Mutating a minibinder against a DUF177 domain-containing protein

The target is a DUF177 domain-containing protein from Phenylobacterium sp.

Target sequence: MTADLGWSHEVRLVDLSGGPLNLDLEADDAVRAAIARRLDLKELKSLRAKVRLRPWLDGAEMSGRFEAVVEQVSGVSLEVFDQDVSGDIEVRLVPAGSPHAPDPEAEIELDPESPDPPDVLEDDRIDVAAYVVEHLALELDPFPRKPGETFEYAQPSDDDSPFAVLKRLKDEKG

Starting binder: SKRTEIILELIDNLRPYQKLFIKELKKLGIIDEELQKEALKIFAKEARKPSKNKKGFDPERMEKLIKLMTKKTKELYEKRKQ

Computed backbone of the complex, before any changes:
């Protein structure tokens, strides 16, 4: 039950026995409000995804693209602004116990050049909407800013910064 | 769904490390928004990879990831200056 967002689109692996499925997902007003609250957005104005699921090994391969318009608060000006957010969705999934699943006891080494291992399905069901939300969330800018705005770039060392010296003195008195 | 709950917990745990990573890039003068966005995509994909911690987030592992990604992003930044 995904009551906190109210958005789910489940596909069973057996549903792929007839070949690939093409899905169009669009979040309605209530779902967008729930996602915006959860992801700390001022507003989620739209969220759509086109996703294809196809058989892959003993599981599935999910591919597609999401598109969203979010409203955020600038970390520079503190003004509200709209931002287009989009990205590709690429996920491989295998059933629990699959010989293709990663070893749960092994530590996978961090290597950006290596392909992602497949996700493991516990019940042979794929919630496509959950993956759309994940991809949106991972594409969000942790320091949103309007185009053309700049953050302060140089951080003086503690030894060289009048601001750091001043802050240190305040903390010691405080 | 259970998948949604896992995803939301992942995002909650990941966000502070993304902010730390961007702050490290800023210290090196790497402020190019497009390069930062590309680096964040790779960072997120690496952070999703399974580890022996069931939640998938070990502070030491995340610190190693920040160091790895900072080095990689610096290499890409220097290559673009050619």

All structures and binding effects described here are computed predictions, not measurements.

Round 1 tries I7N+L10N in the binder's first helix, where I7 rests on target A130 and E134 and L10 grazes E134. The predicted consequence for complex formation is a large loss. The variant has no reliable placement on the target, probably because asparagines make this hydrophobic face too polar.

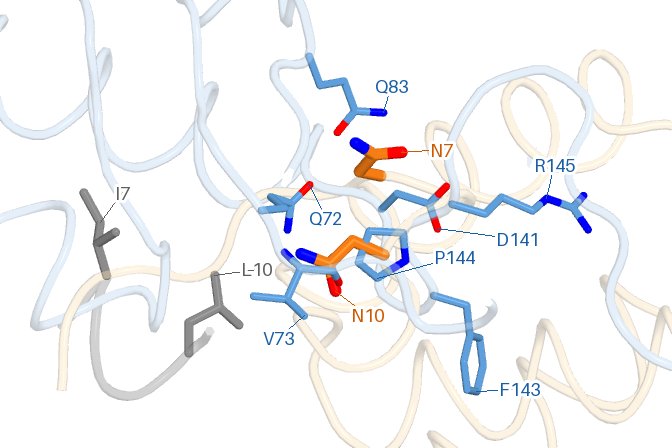
I7N+L10N laid onto the earlier pose, with old side chains gray, new ones orange and target residues, including Q72, D141 and F143, blue. These views use one predicted model apiece and draw its polar contacts as dashes; the text goes by what most predictions agree on, which may be fewer bonds.

Round 2 tries D12Y+R48Q. Binder D12 forms a salt bridge with target R38, while R48, in the second helix, bridges target D119 and E134 and lies against L138. The predicted interface is far worse than the starting one. Y12 only brushes R38, and Q48 only brushes E134. Lost charge pairing is the likely cost, though neither mutation can be blamed alone.

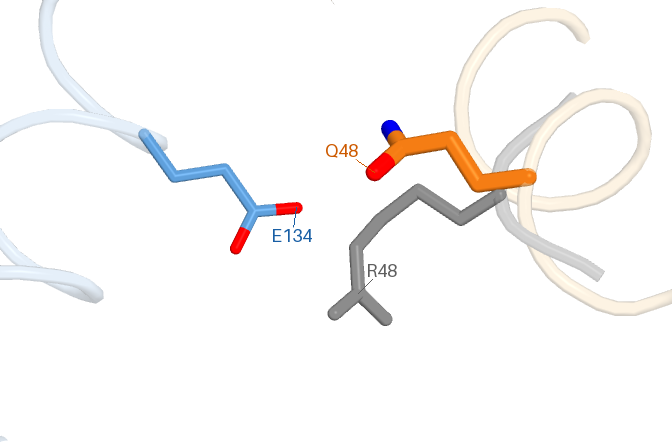
R48Q beside target E134, with the old binder laid onto the new pose.

Round 3, E46L+R48F, replaces the same arginine along with binder E46, which touches target D111 and P112 and hydrogen-bonds to the D111 backbone. Given this pair, the model would expect roughly unaltered binding, and the starting design stays. L46 retains the packing and F48 sits on target L138. Hydrophobic contact may offset the missing salt bridges.

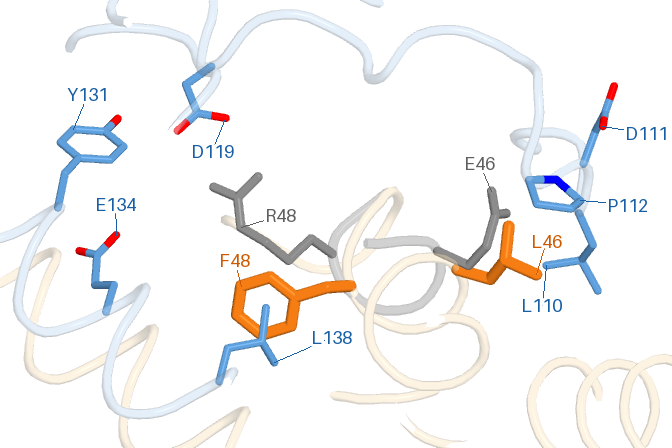
E46L+R48F with target D111, P112, D119, E134 and L138.

Round 4 makes P50E in the second helix, where the proline lies against target I108 and P117. The prediction is a gain in complex formation, so P50E is carried forward. E50 itself only skims target L110, but the binder shifts, and its K52 reaches target D119 and the P117 backbone. The benefit may be indirect, with removal of the rigid proline letting neighbors settle differently.

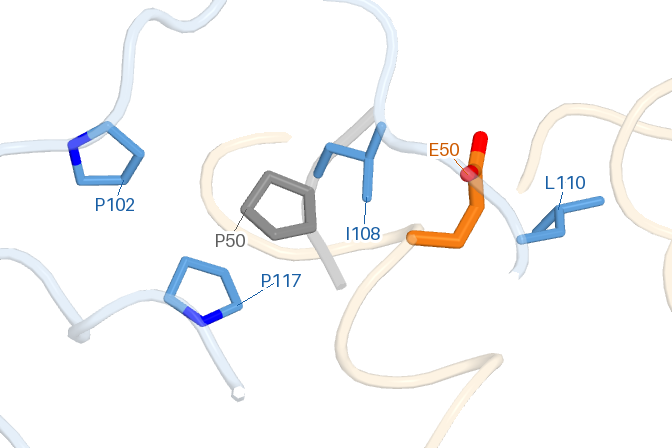
P50E with target I108, L110 and P117.

Round 5 tries K49N. This second-helix lysine pairs with target D116, touches P117 and hydrogen-bonds to the D111 and S114 backbones. The modelled interface is about equal to that of the best design so far, and the mutation is dropped. N49 hydrogen-bonds to D116 and still touches P117, while binder K45 takes over the salt bridge, perhaps compensating.

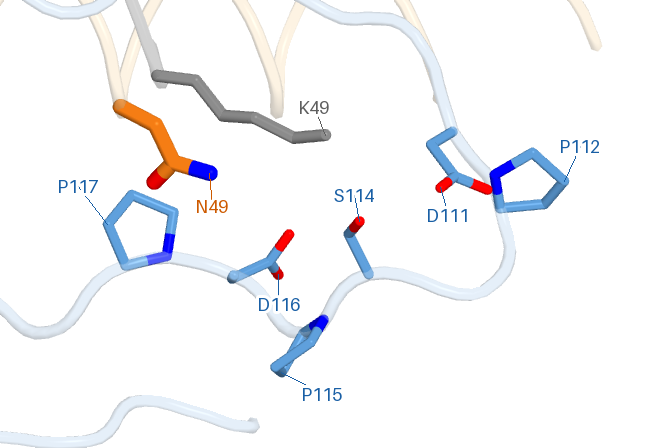
K49N with target D111, S114, D116 and P117.

Round 6 makes Y17W+K19R in the first helix. Y17 contacts target L166 and L169, and K19 contacts target P142 and F143. The model expects improved binding, and both mutations are kept. In the shifted pose, W17 has no consistent partner and R19 rests on F143, so the local contacts do not explain the gain.

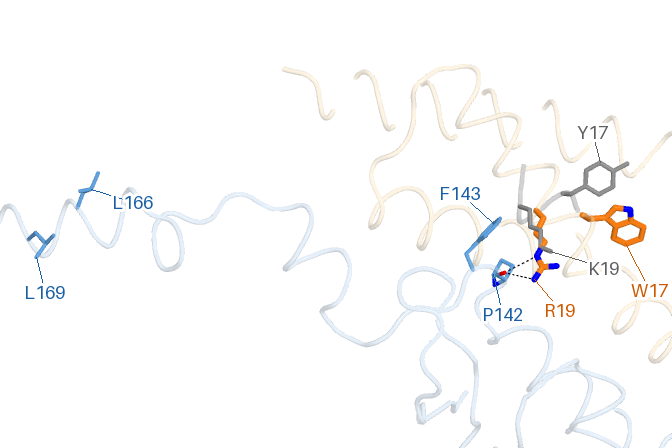
Y17W+K19R with target P142, F143, L166 and L169.

Round 7 tries R48E alone, reversing the charge that pairs with target D119 and E134. Complex formation suffers a large predicted loss. E48 sits near both carboxylates and no longer lies against target L138. Repulsion has probably replaced attraction, without the hydrophobic contact that phenylalanine offered.

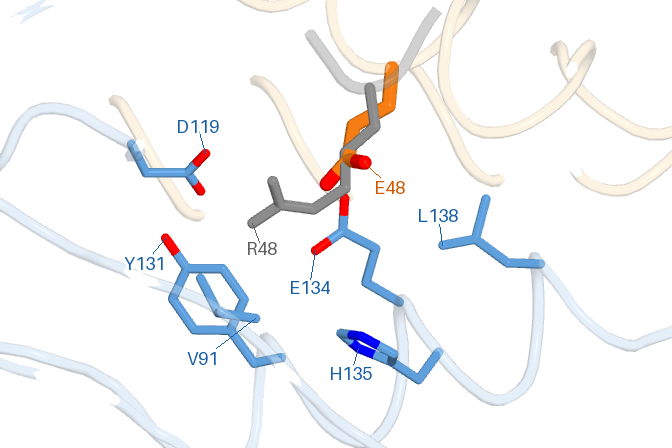
R48E with target D119, E134 and L138.

Round 8 tries L10Y+L65T. Binder L10 touches target E134, and L65, in the third helix, touches target I108. The computed interface is about level with the best design so far, so neither is kept. Y10 adds a hydrogen bond to E134, while the smaller T65 hardly reaches target L110. A gain and a loss may cancel.

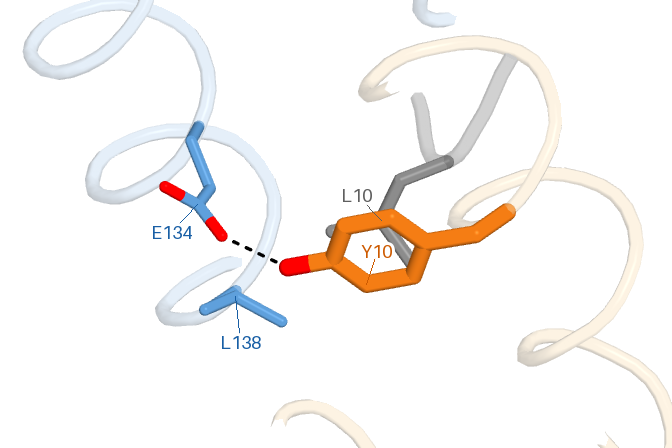
L10Y with target E134 and L138.

Round 9 makes K52E at the end of the second helix. The lysine pairs with target D119, touches P102 and P117, and hydrogen-bonds to the P117 backbone. Given this reversal, the model would expect diminished binding. E52 lies close to D119, again suggesting that this acidic patch repels a negative side chain.

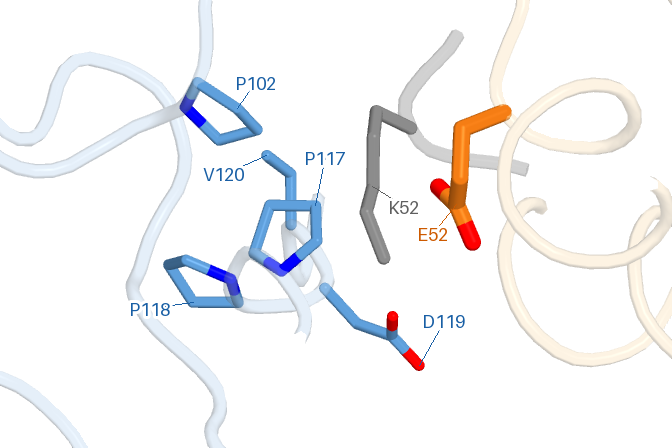
K52E with target P102, P117 and D119.

Round 10 tries K45N+K49W. Binder K45 currently has no lasting contact, while K49 pairs with target D116 and touches P117. The predicted effect on complex formation is a loss. N45 grazes target L138, and W49 lies on target I108 and P117. Losing both lysines may matter, since K45 cannot take over the salt bridge as it did with K49N, but tryptophan's bulk could also contribute.

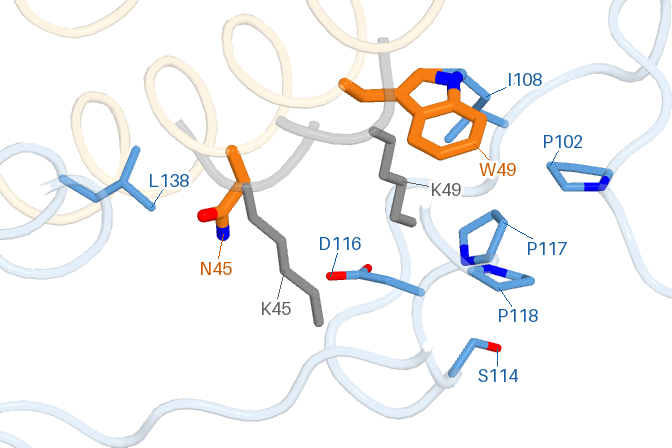
K45N+K49W with target I108, D116, P117 and L138.

Round 11 tries I11M+R48H. Binder I11, in the first helix, nestles against target L39, V133 and E134, and R48 holds its salt bridges. The modelled interface is far worse than that of the best design so far. M11 moves to target A137 and L138, while H48 keeps its packing and hydrogen-bonds to target E134. Short, mostly neutral histidine probably substitutes poorly for arginine, though I11M may share the cost.

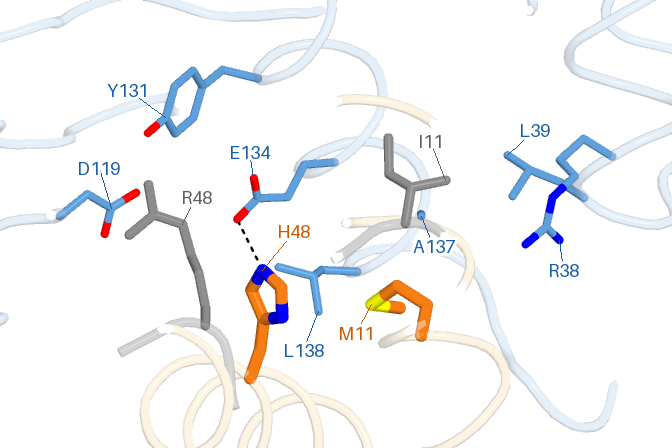
I11M+R48H with target L39, D119, E134, A137 and L138.

Round 12 tries K2M+R61E. Binder K2 touches target E122, and R61, in the third helix, touches target I108 and hydrogen-bonds to the A106 backbone. Expected binding is essentially unaltered, and the pair is dropped. M2 keeps its contact, while E61 only brushes I108. New contacts, including a salt bridge from binder K52 to target E134, may make up the difference.

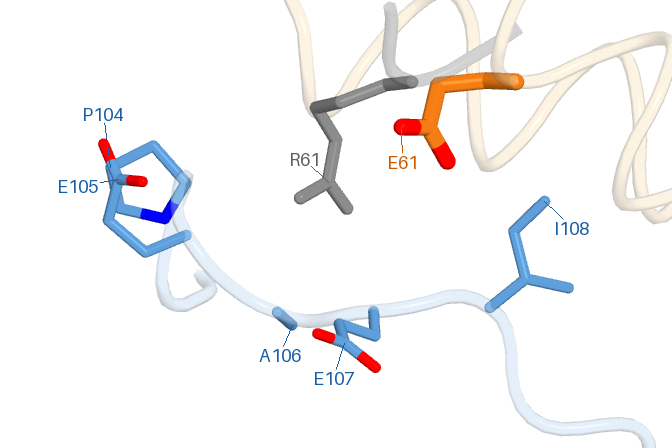
R61E with target A106, E107 and I108.

Round 13 makes L40I in the second helix, where leucine rests on target P142. No real difference in complex formation is predicted, so leucine stays. Isoleucine meets the same proline, suggesting that either hydrophobic shape serves.

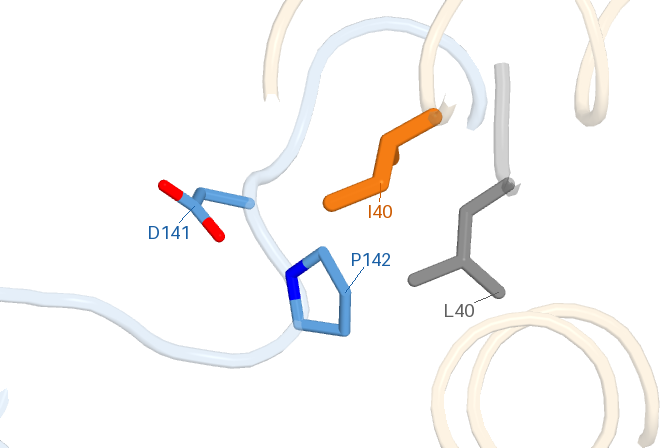
L40I with target D141 and P142.

Round 14 tries A44W, replacing a second-helix alanine that just reaches target L138. The predicted interface is worse than that of the best design so far. W44 contacts target E134, A137 and L138 and hydrogen-bonds to E134, but binder L10 and I11 lose their hold on E134. The large ring seems to gain its contacts by displacing the first helix.

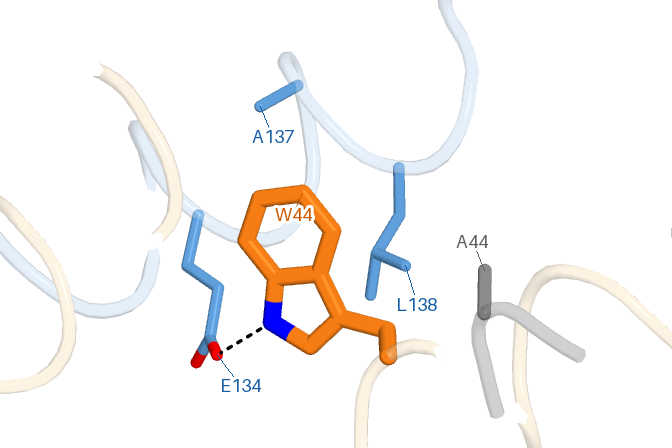
A44W with target E134, A137 and L138.

Round 15 tries I7V+L68F. Binder I7 touches target A130, Y131 and E134, and L68, in the third helix, touches target I108 and L110. The model expects about the same binding, and neither is kept. V7 retains A130 and E134, while F68 settles on target P112. Both positions remain hydrophobic, which may explain the tolerance.

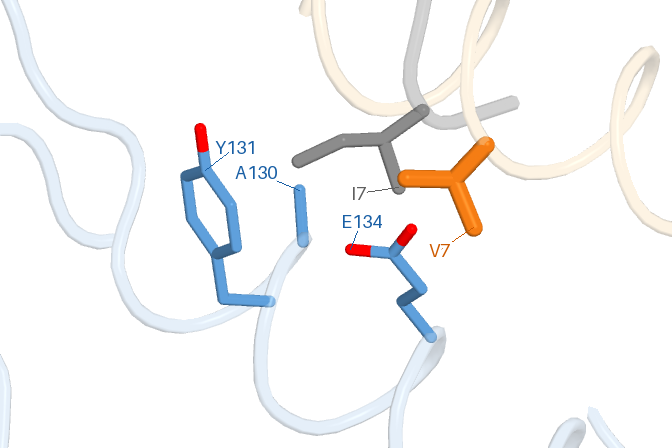
I7V with target A130, Y131 and E134.

Round 16 makes L8D+I42N. Binder L8, in the first helix, lies against target L5 and R38, while I42, in the second, has no stable partner. A gain in complex formation is predicted, and both are carried forward. D8 forms a salt bridge with target R38, hydrogen-bonds to T2 and touches M1, whereas N42 still lacks a partner. These polar contacts make D8 the plausible contributor, but no variant separates the two mutations.

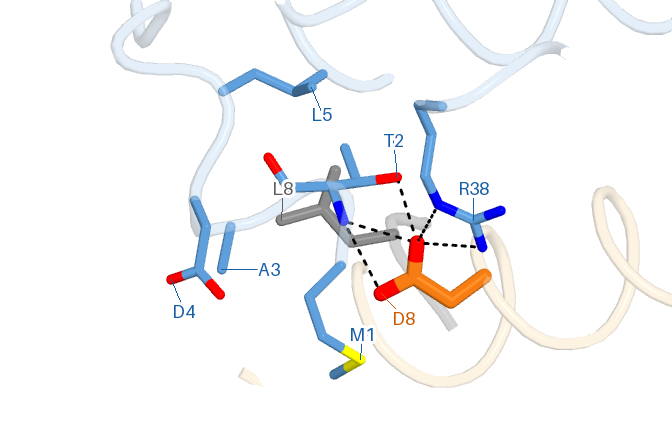
L8D with target M1, T2, L5 and R38.

Round 17 tries K49R. The lysine now touches target D116 and hydrogen-bonds to S114 and the D111 backbone. The computed interface roughly equals that of the best design so far, so lysine stays. R49 pairs with D116 and bonds to the target backbone at E109 and D111, apparently an even exchange.

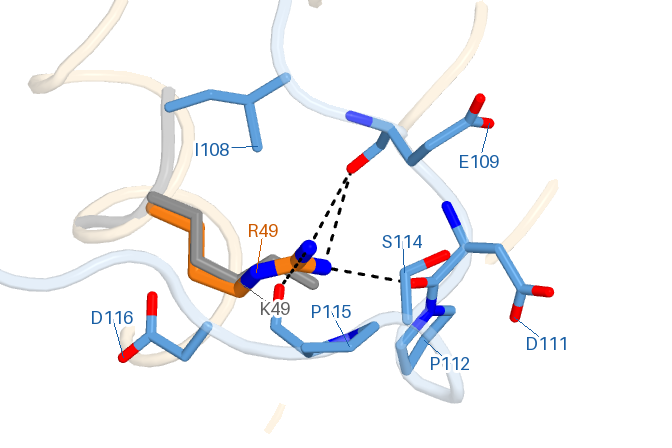
K49R with target E109, D111, S114 and D116.

The best design overall comes from round 16 and carries L8D+Y17W+K19R+I42N+P50E. Its predicted binding is far better than that of the start, and its interface is modelled with confidence.

Final binder: SKRTEIIDELIDNLRPWQRLFIKELKKLGIIDEELQKEALKNFAKEARKESKNKKGFDPERMEKLIKLMTKKTKELYEKRKQ

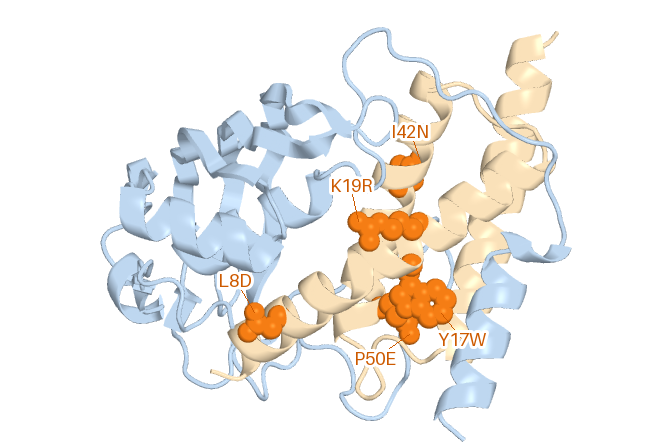
The whole final complex, with the target pale blue, the binder pale orange and side chains that differ from the start as orange spheres.

The predictions favor positive charge facing the target's acidic D116, D119 and E134, especially arginine at binder position 48 and lysine at 52. Glutamate at either is unfavorable, although phenylalanine at 48 is tolerated alongside E46L. Binder position 49 accepts lysine, arginine or asparagine. Near target R38 the preferred charge appears to reverse, with binder D8 and D12 forming salt bridges, though neither position is tested alone.

The predictions also favor hydrophobic side chains at binder positions 7, 10 and 11 against the target surface from A130 to L138, leucine or isoleucine at 40 against target P142, and glutamate over proline at binder position 50. They argue against placing asparagine at both 7 and 10, against K45N+K49W, and against a bulky ring at 44, where a small side chain seems to leave room for the first helix to meet the target.